The starting design was a 92-residue minibinder whose three helices lay against a largely helical target, a Phd/YefM family antitoxin from Nonomuraea.

Target: METMSLTEGRHQLGEASTRAKHAHRPTVFTRQGEAESVLISIDDYRALLWQGLSEDDQAYVMEQHAATLRGEQGQVAAEFAAATAEELLEQAREHFRGMQA

Starting design: ESLEDLKQAYKDYINRAAKIREFYFPDVTDKEKKEKLEKLFKKLEEVAEKFLEELIELVEKGELSVERAIEVFEKVSDELGMKHNYYALKNL

Computed backbone of the complex, before any changes:
Amino acid sequence: METMSLTEGRHQLGEASTRAKHAHRPTVFTRQGEAESVLISIDDYRALLWQGLSEDDQAYVMEQHAATLRGEQGQVAAEFAAATAEELLEQAREHFRGMQA
Amino acid sequence: ESLEDLKQAYKDYINRAAKIREFYFPDVTDKEKKEKLEKLFKKLEEVAEKFLEELIELVEKGELSVERAIEVFEKVSDELGMKHNYYALKNL
Repeated sequence: METMSLTEGRHQLGEASTRAKHAHRPTVFTRQGEAESVLISIDDYRALLWQGLSEDDQAYVMEQHAATLRGEQGQVAAEFAAATAEELLEQAREHFRGMQA
Repeated sequence: ESLEDLKQAYKDYINRAAKIREFYFPDVTDKEKKEKLEKLFKKLEEVAEKFLEELIELVEKGELSVERAIEVFEKVSDELGMKHNYYALKNL
């Protein structure tokens, strides 16, 4: 892991990014001697986010990704984008009513 | 179980949805698309909050048990949460 000032980081950003991407080596940037931020690859960032998901949410994400690769296009997704909050709330109420039947 | 457990189910939904959004957001680089997603997510959070308020009212009136309200909220929020993530994958 590399550590450098933010000023030095401005001069080495490209190298730090390449090292993060290809060597999976983060760079810590300091300000006034204090660690302030870290540069990691987007792949390493996504891996950390993945570890923060529950097993059920991981399964959900994998299924949605697989459905997209199968070319499954959802009319429902377009309807959610177009729907008002009141229309979506009514869908929630309808689902609840169906659970009571 | 108590009304606090039902409110916690809402908080858990918000946190779960935020984690899933953060997982997908690194792929969303277009500012206009990002703004549309943020508006959709706020709309879905508003709907979940209003639905929670309706369930709380039924529980307070004695028309719904807290345990059943939690089950209903969790099932409905899973349906809403799943659809907003599917939208992000297919329409952006």

The binder's first helix and the following loop met the target between I42 and V61, with salt bridges from binder R16 to target D57 and binder D27 to target R46. Its second and third helices held the target's mostly nonpolar stretch from F80 to M99, and the third also reached target Y60 and Q64. All structures and outcomes here were computed, not measured. Each variant was compared with the parent sequence, the best design up to that point.

## Variant 1: V72W

With V72W, the binder was predicted to bind more weakly than the parent sequence. The valine, in helix 3, had rested against target F96 and M99. Tryptophan kept both and reached Q100, so lost contacts did not explain the result; the large ring may have fitted less comfortably.

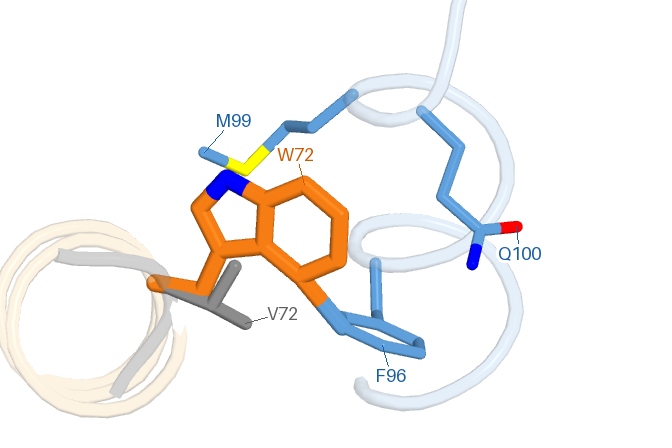
V72W beside target F96, M99 and Q100, with the old side chain gray, the new one orange and target residues blue. These views use one predicted model apiece and draw its polar contacts as dashes; the text follows the consensus of the predictions, so the two can differ.

## Variant 2: K90R

K90R left predicted binding steady. Near the end of helix 3, lysine had only grazed target T68, and arginine merely brushed Q64, T68 and Q73. Neither positive side chain found a firm partner.

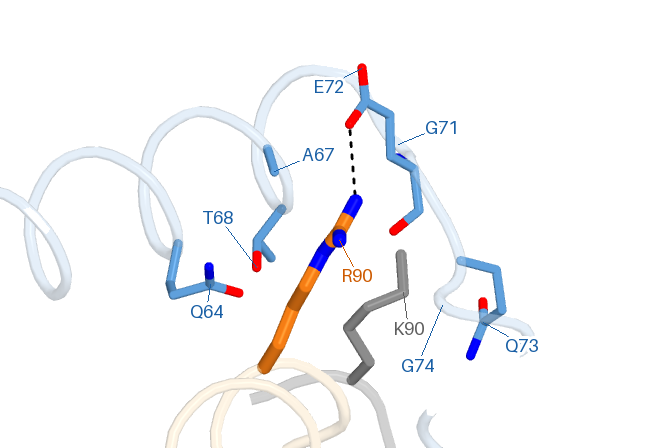
K90R with target Q64, T68 and Q73.

## Variant 3: P26V

When P26V was applied, predicted binding went up. Proline, in the loop after helix 1, had packed against target I42 alone, whereas valine also met Y45, R46 and L49. Binder F23 picked up L49 as well. Wider nonpolar contact may have helped, as may freeing the backbone from proline's ring. This variant became the parent sequence.

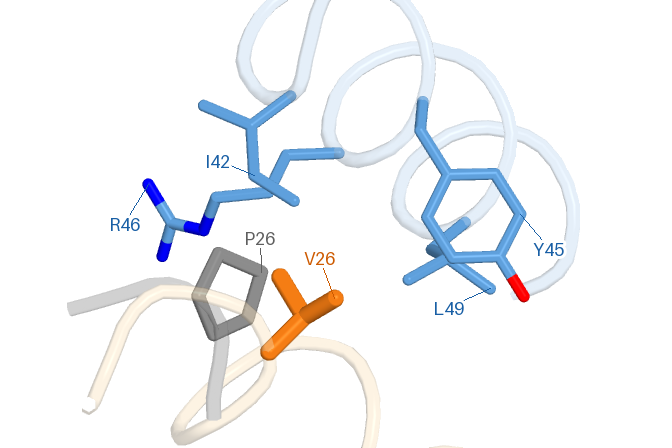
P26V with target I42, Y45, R46 and L49.

## Variant 4: L64H

L64H was estimated to leave binding unchanged. In the loop before helix 3, histidine preserved leucine's contact with target F96 and added a hydrogen bond to Q100. Such bonds compete with water, which may explain the lack of benefit.

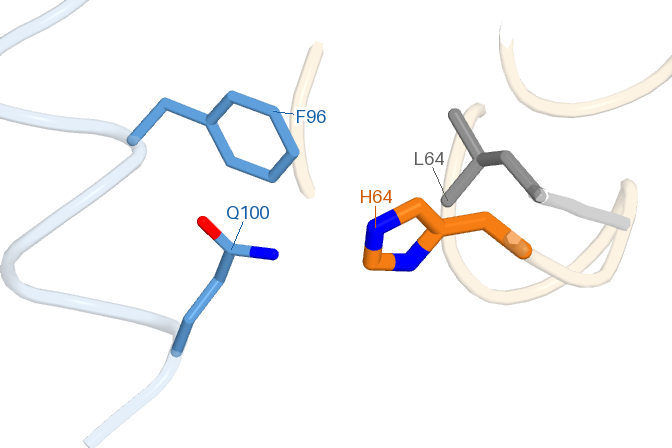
L64H with target F96 and Q100.

## Variant 5: V47E/L58F

In the V47E/L58F variant, modelled binding was far weaker than in the parent sequence. Both edits lay in helix 2. Valine had nestled among target A85, L88 and L89, but glutamate kept only L89, and binder K43 lost its hydrogen bonds to the backbone of target A81 and A83. F58 met target F96, as leucine had. A charge in a nonpolar patch was the likelier culprit, though neither edit was tested alone.

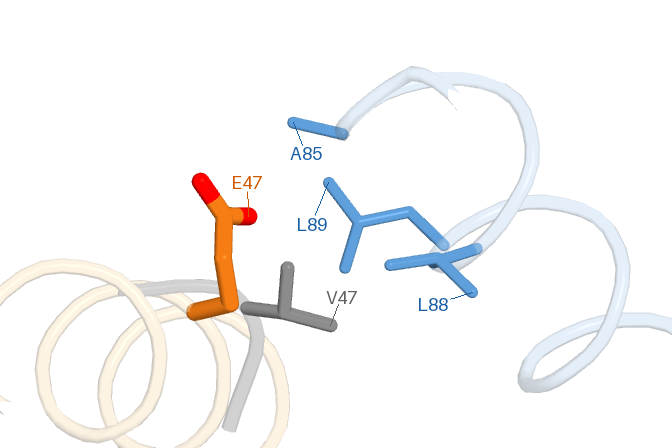
V47E with target A85, L88 and L89.

## Variant 6: D27F/Y87F

For D27F/Y87F, the predicted outcome was a loss of affinity. The loop aspartate had only lightly touched target I42 and R46 in the parent sequence; phenylalanine packed against R46 but could not complement its charge. In helix 3, F87 kept target Q64 but lost tyrosine's packing and hydrogen bond with H65. Either loss of a polar group could have mattered.

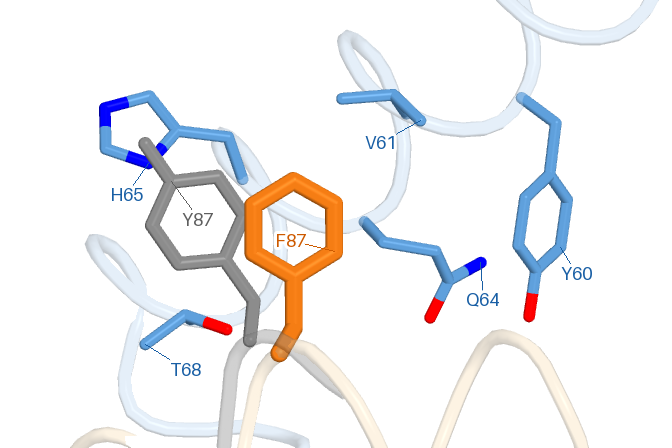
Y87F with target Y60, V61, Q64, H65 and T68.

## Variant 7: K50R/E79Y

With K50R/E79Y, the binder was expected to bind as strongly as the parent sequence. R50, in helix 2, stayed on target L89 and gained a salt bridge to E86, but also approached the positive R93, so attraction and repulsion may have cancelled. In helix 3, tyrosine simply took over glutamate's contact with target H95.

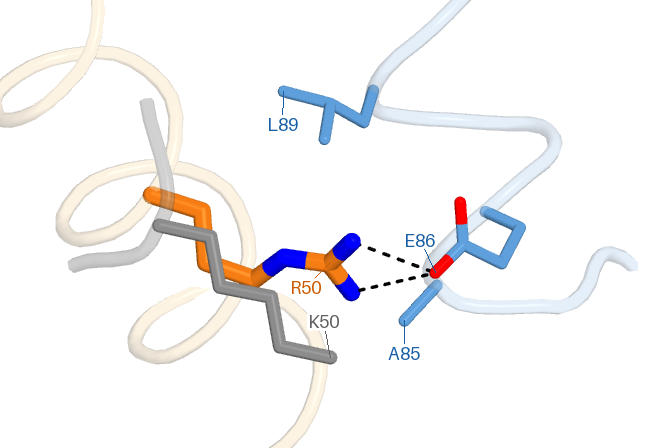
K50R with target A85, E86 and L89.

## Variant 8: E22L/N85I

E22L/N85I made predicted binding deteriorate. L22, in helix 1, lay against target L49 just as glutamate had. In helix 3, asparagine had touched target F80, while isoleucine found no lasting partner, and nearby binder Y87 and A88 lost target H65 and Q73. This pointed to N85I without proving it responsible.

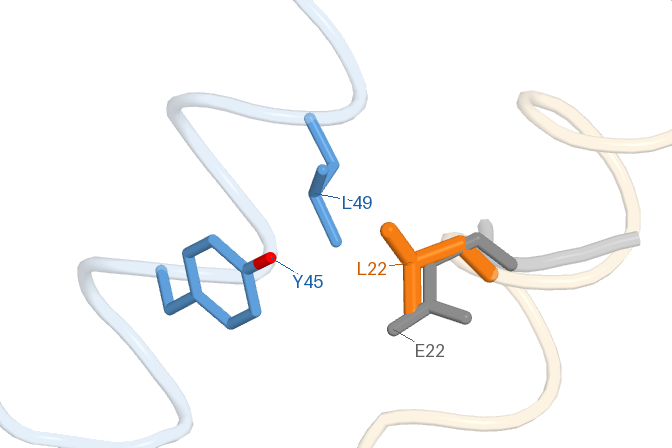
E22L with target Y45 and L49.

## Variant 9: E22A

When E22A was applied, predicted binding stayed flat. Even alanine maintained the contact with target L49, suggesting that glutamate's length and charge contributed little.

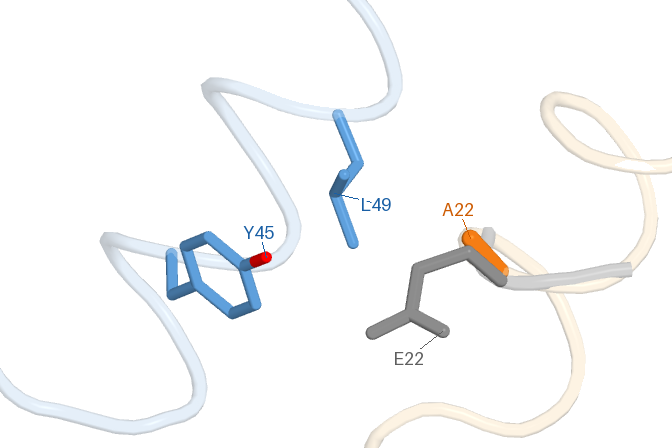
E22A with target Y45 and L49.

## Variant 10: E1M/K83Q

E1M/K83Q was estimated to make no real difference to binding. The binder's first residue had no stable target contact in either form. In helix 3, K83 had packed on target Y60 and hydrogen-bonded to it through the backbone; glutamine met target V76 instead, apparently an even trade.

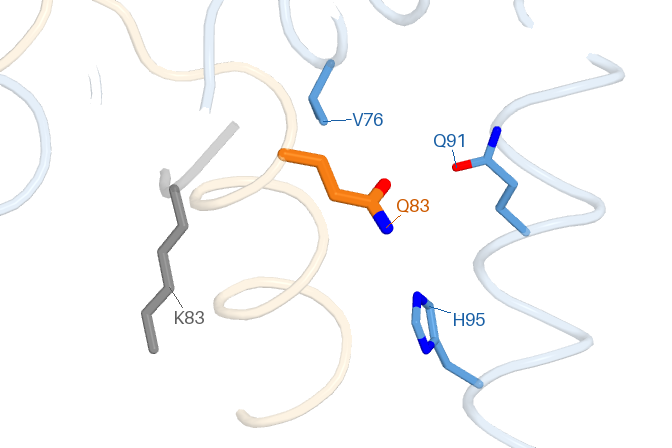
K83Q with target V76, Q91 and H95, the old binder laid onto the new pose.

## Variant 11: V26S/R68K

In the V26S/R68K variant, modelled binding was as strong as in the parent sequence. Serine kept target Y45, gave up I42 and L49, and hydrogen-bonded to R46. In helix 3, lysine lost arginine's hydrogen bond to the backbone of target M99. Since serine was tolerated, the earlier gain at position 26 may have owed more to removing proline than to valine's packing.

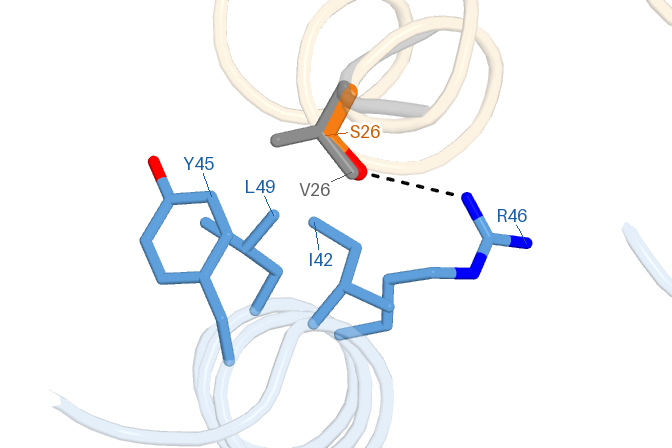
V26S with target I42, Y45, R46 and L49.

## Variant 12: I20F

For I20F, the prediction was no change in affinity. In helix 1, isoleucine had touched target D57, and phenylalanine extended to L53, Y60 and V61 too. The site evidently had room for a ring, but the contacts did not explain why filling it brought nothing.

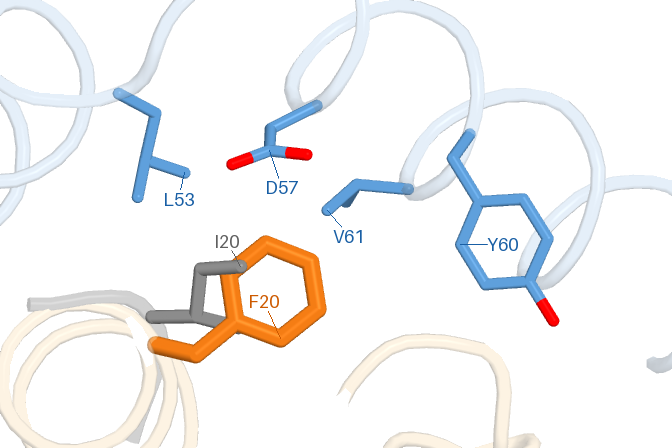
I20F with target L53, D57, Y60 and V61.

## Variant 13: M82F/K83E

With M82F/K83E, predicted binding matched the parent sequence. Methionine's faint contact with target Y60 disappeared, and E83 only skimmed the ring that lysine had packed against and bonded to. Tolerance of a charge reversal suggested that this part of helix 3 did not rely on K83's positive charge.

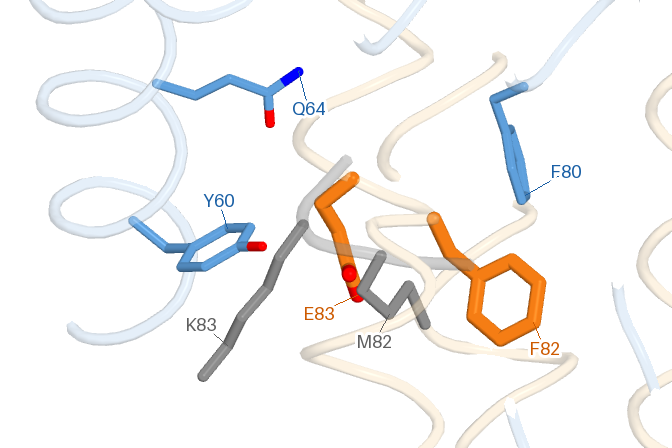
M82F/K83E with target Y60, Q64 and F80.

## Variant 14: V47T/A88P

V47T/A88P held computed binding steady. Threonine, branched like valine and uncharged, retained target L88 and L89 while losing A85, preserving more of the patch than glutamate had. Late in helix 3, proline gave up alanine's contact with target Q73 and just grazed T68.

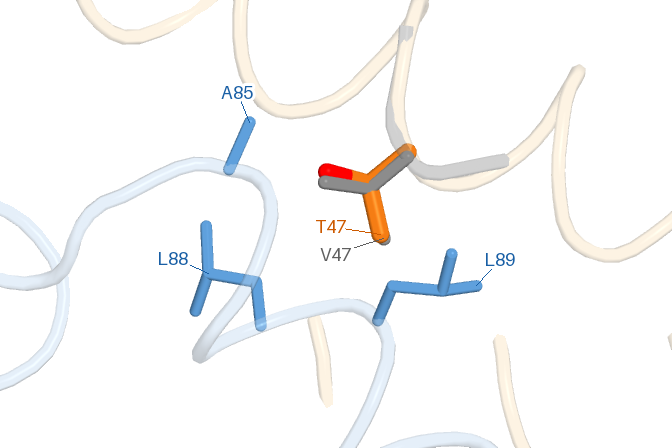
V47T with target A85, L88 and L89.

## Variant 15: Y24M/K83Q

When Y24M/K83Q was applied, predicted binding rose. In helix 1, tyrosine had packed on target V61, whereas methionine only brushed V61 and R46. Q83 left target Y60 and hydrogen-bonded to H95, while binder L40 and K43 gained contacts with target A81 and F80, respectively. K83Q had been neutral alongside E1M, so the flexible methionine, or the combination, may have let the chains settle better. Both edits entered the parent sequence.

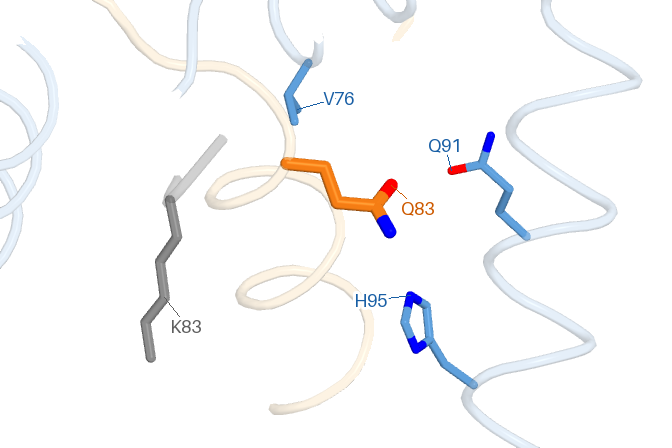
K83Q with target V76, Q91 and H95, the old binder laid onto the new pose.

## Variant 16: G81K/N85D

G81K/N85D was estimated to boost binding. In helix 3, glycine had hydrogen-bonded to target Y60 through its backbone, and lysine also bonded to Y60. Asparagine had by now been bonding to target Q64 and T68; aspartate turned to Y60, packing and hydrogen-bonding there. Tyrosine's hydroxyl can both donate and accept, which suits such partners. Lysine also favors a helix more than glycine does and could pair with an aspartate one turn away. The edits' separate shares were unknown, and both were carried forward.

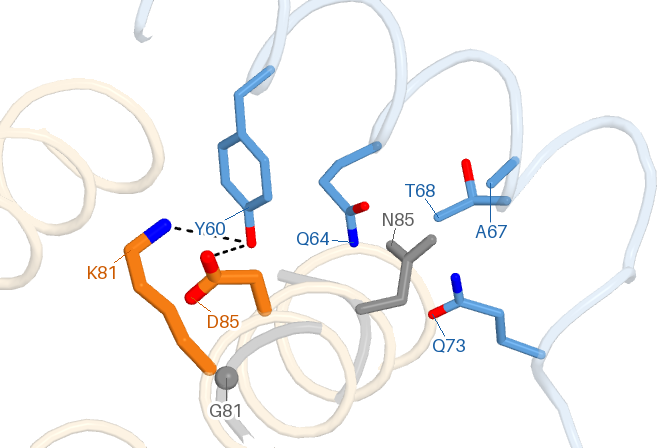
G81K/N85D with target Y60, Q64, A67, T68 and Q73.

## Variant 17: V26P/E79D

In the V26P/E79D variant, predicted binding was far weaker than in the parent sequence. Proline touched target I42 and R46 but lost valine's contacts with Y45 and L49, and neighboring binder D27 lost its salt bridge to R46. D79 still met target H95, as glutamate had. The result agreed with the earlier benefit of replacing proline, although aspartate, a poorer helix former, may have contributed.

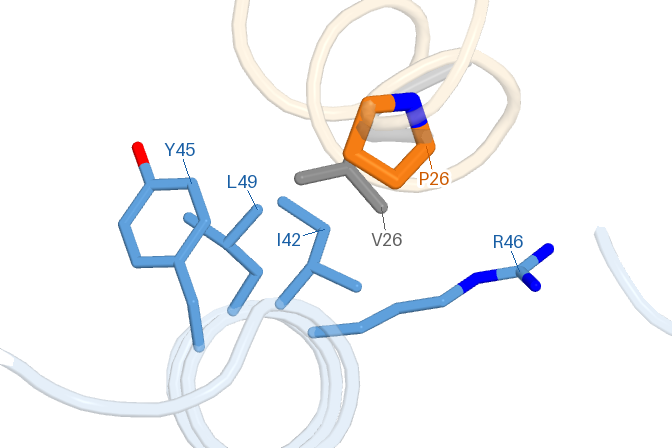
V26P with target I42, Y45, R46 and L49.

## Variant 18: L44R

For L44R, the predicted outcome was lower affinity. In helix 2, arginine still touched target F80, but binder E46 lost target A85 and binder K81 lost its hydrogen bond to target Y60. A long, charged side chain probably suited this aromatic contact less well than leucine and unsettled the surrounding fit.

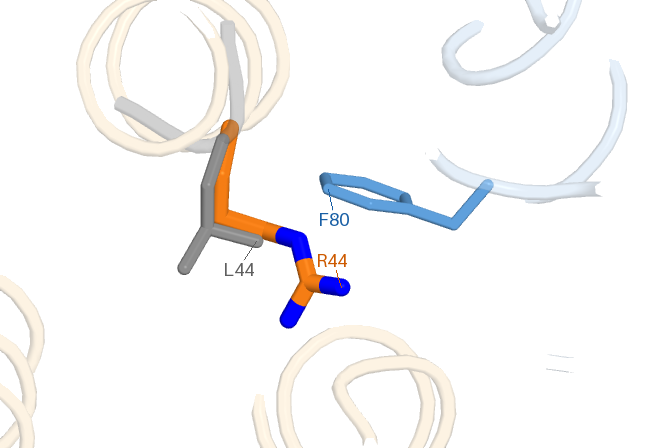
L44R with target F80.

## Variant 19: H84F

With H84F, the binder was expected to bind about as strongly as the parent sequence. In helix 3, phenylalanine kept histidine's contact with target F80 and added L88. Binder L40 and K43 lost their hold on F80, however, so the new packing may only have displaced the old.

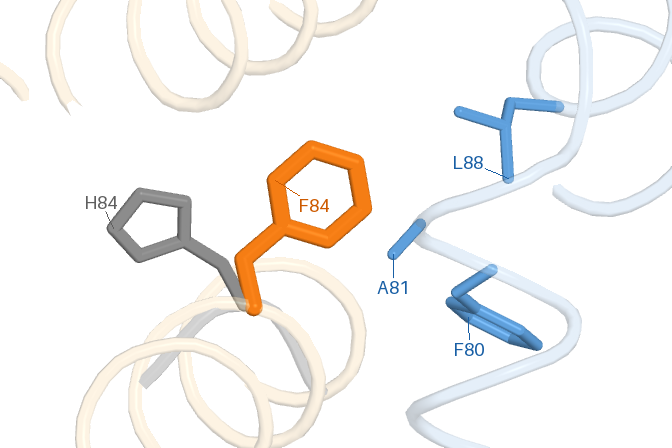
H84F with target F80, A81 and L88.

## What the target wants

The best design was variant 16, carrying Y24M/P26V/G81K/K83Q/N85D. It was predicted to bind far better than the starting design, and its interface was modelled with confidence.

Final design: ESLEDLKQAYKDYINRAAKIREFMFVDVTDKEKKEKLEKLFKKLEEVAEKFLEELIELVEKGELSVERAIEVFEKVSDELKMQHDYYALKNL

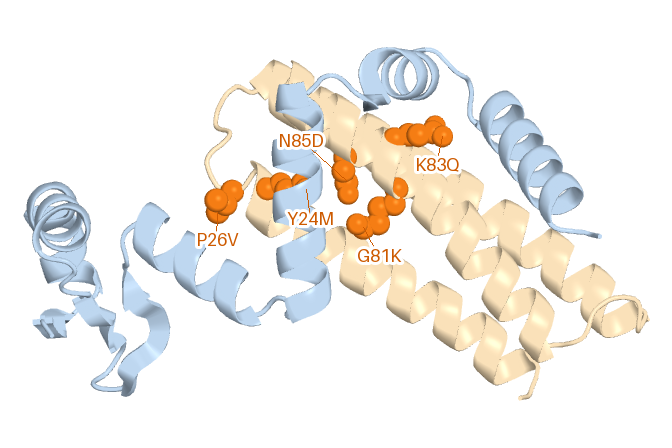
The final complex, with the target pale blue, the binder pale orange and side chains that differ from the start as orange spheres.

The predictions favored nonpolar cover for the target's F80 to M99 stretch. Binder L40 and L44 met target F80, V47 met A85, L88 and L89, and F51, L55, L58 and V72 surrounded F96. Binder K43 bonded to the target backbone, and E54 paired with target R93. Several of these positions were never varied, so their roles were inferred from contacts alone.

At the other end, the favored design placed binder F23 and V26 against target R46 and L49, M24 against V61, and D27 and R16 opposite the complementary charges of R46 and D57. Between these regions, the predictions favored polar side chains at binder 81 and 85 around target Y60, and keeping tyrosine at 87.

They argued against proline at binder 26, tryptophan at 72, arginine at 44 and probably glutamate at 47. Extra contacts alone, as at binder 20, 64 and 84, did not improve predicted binding.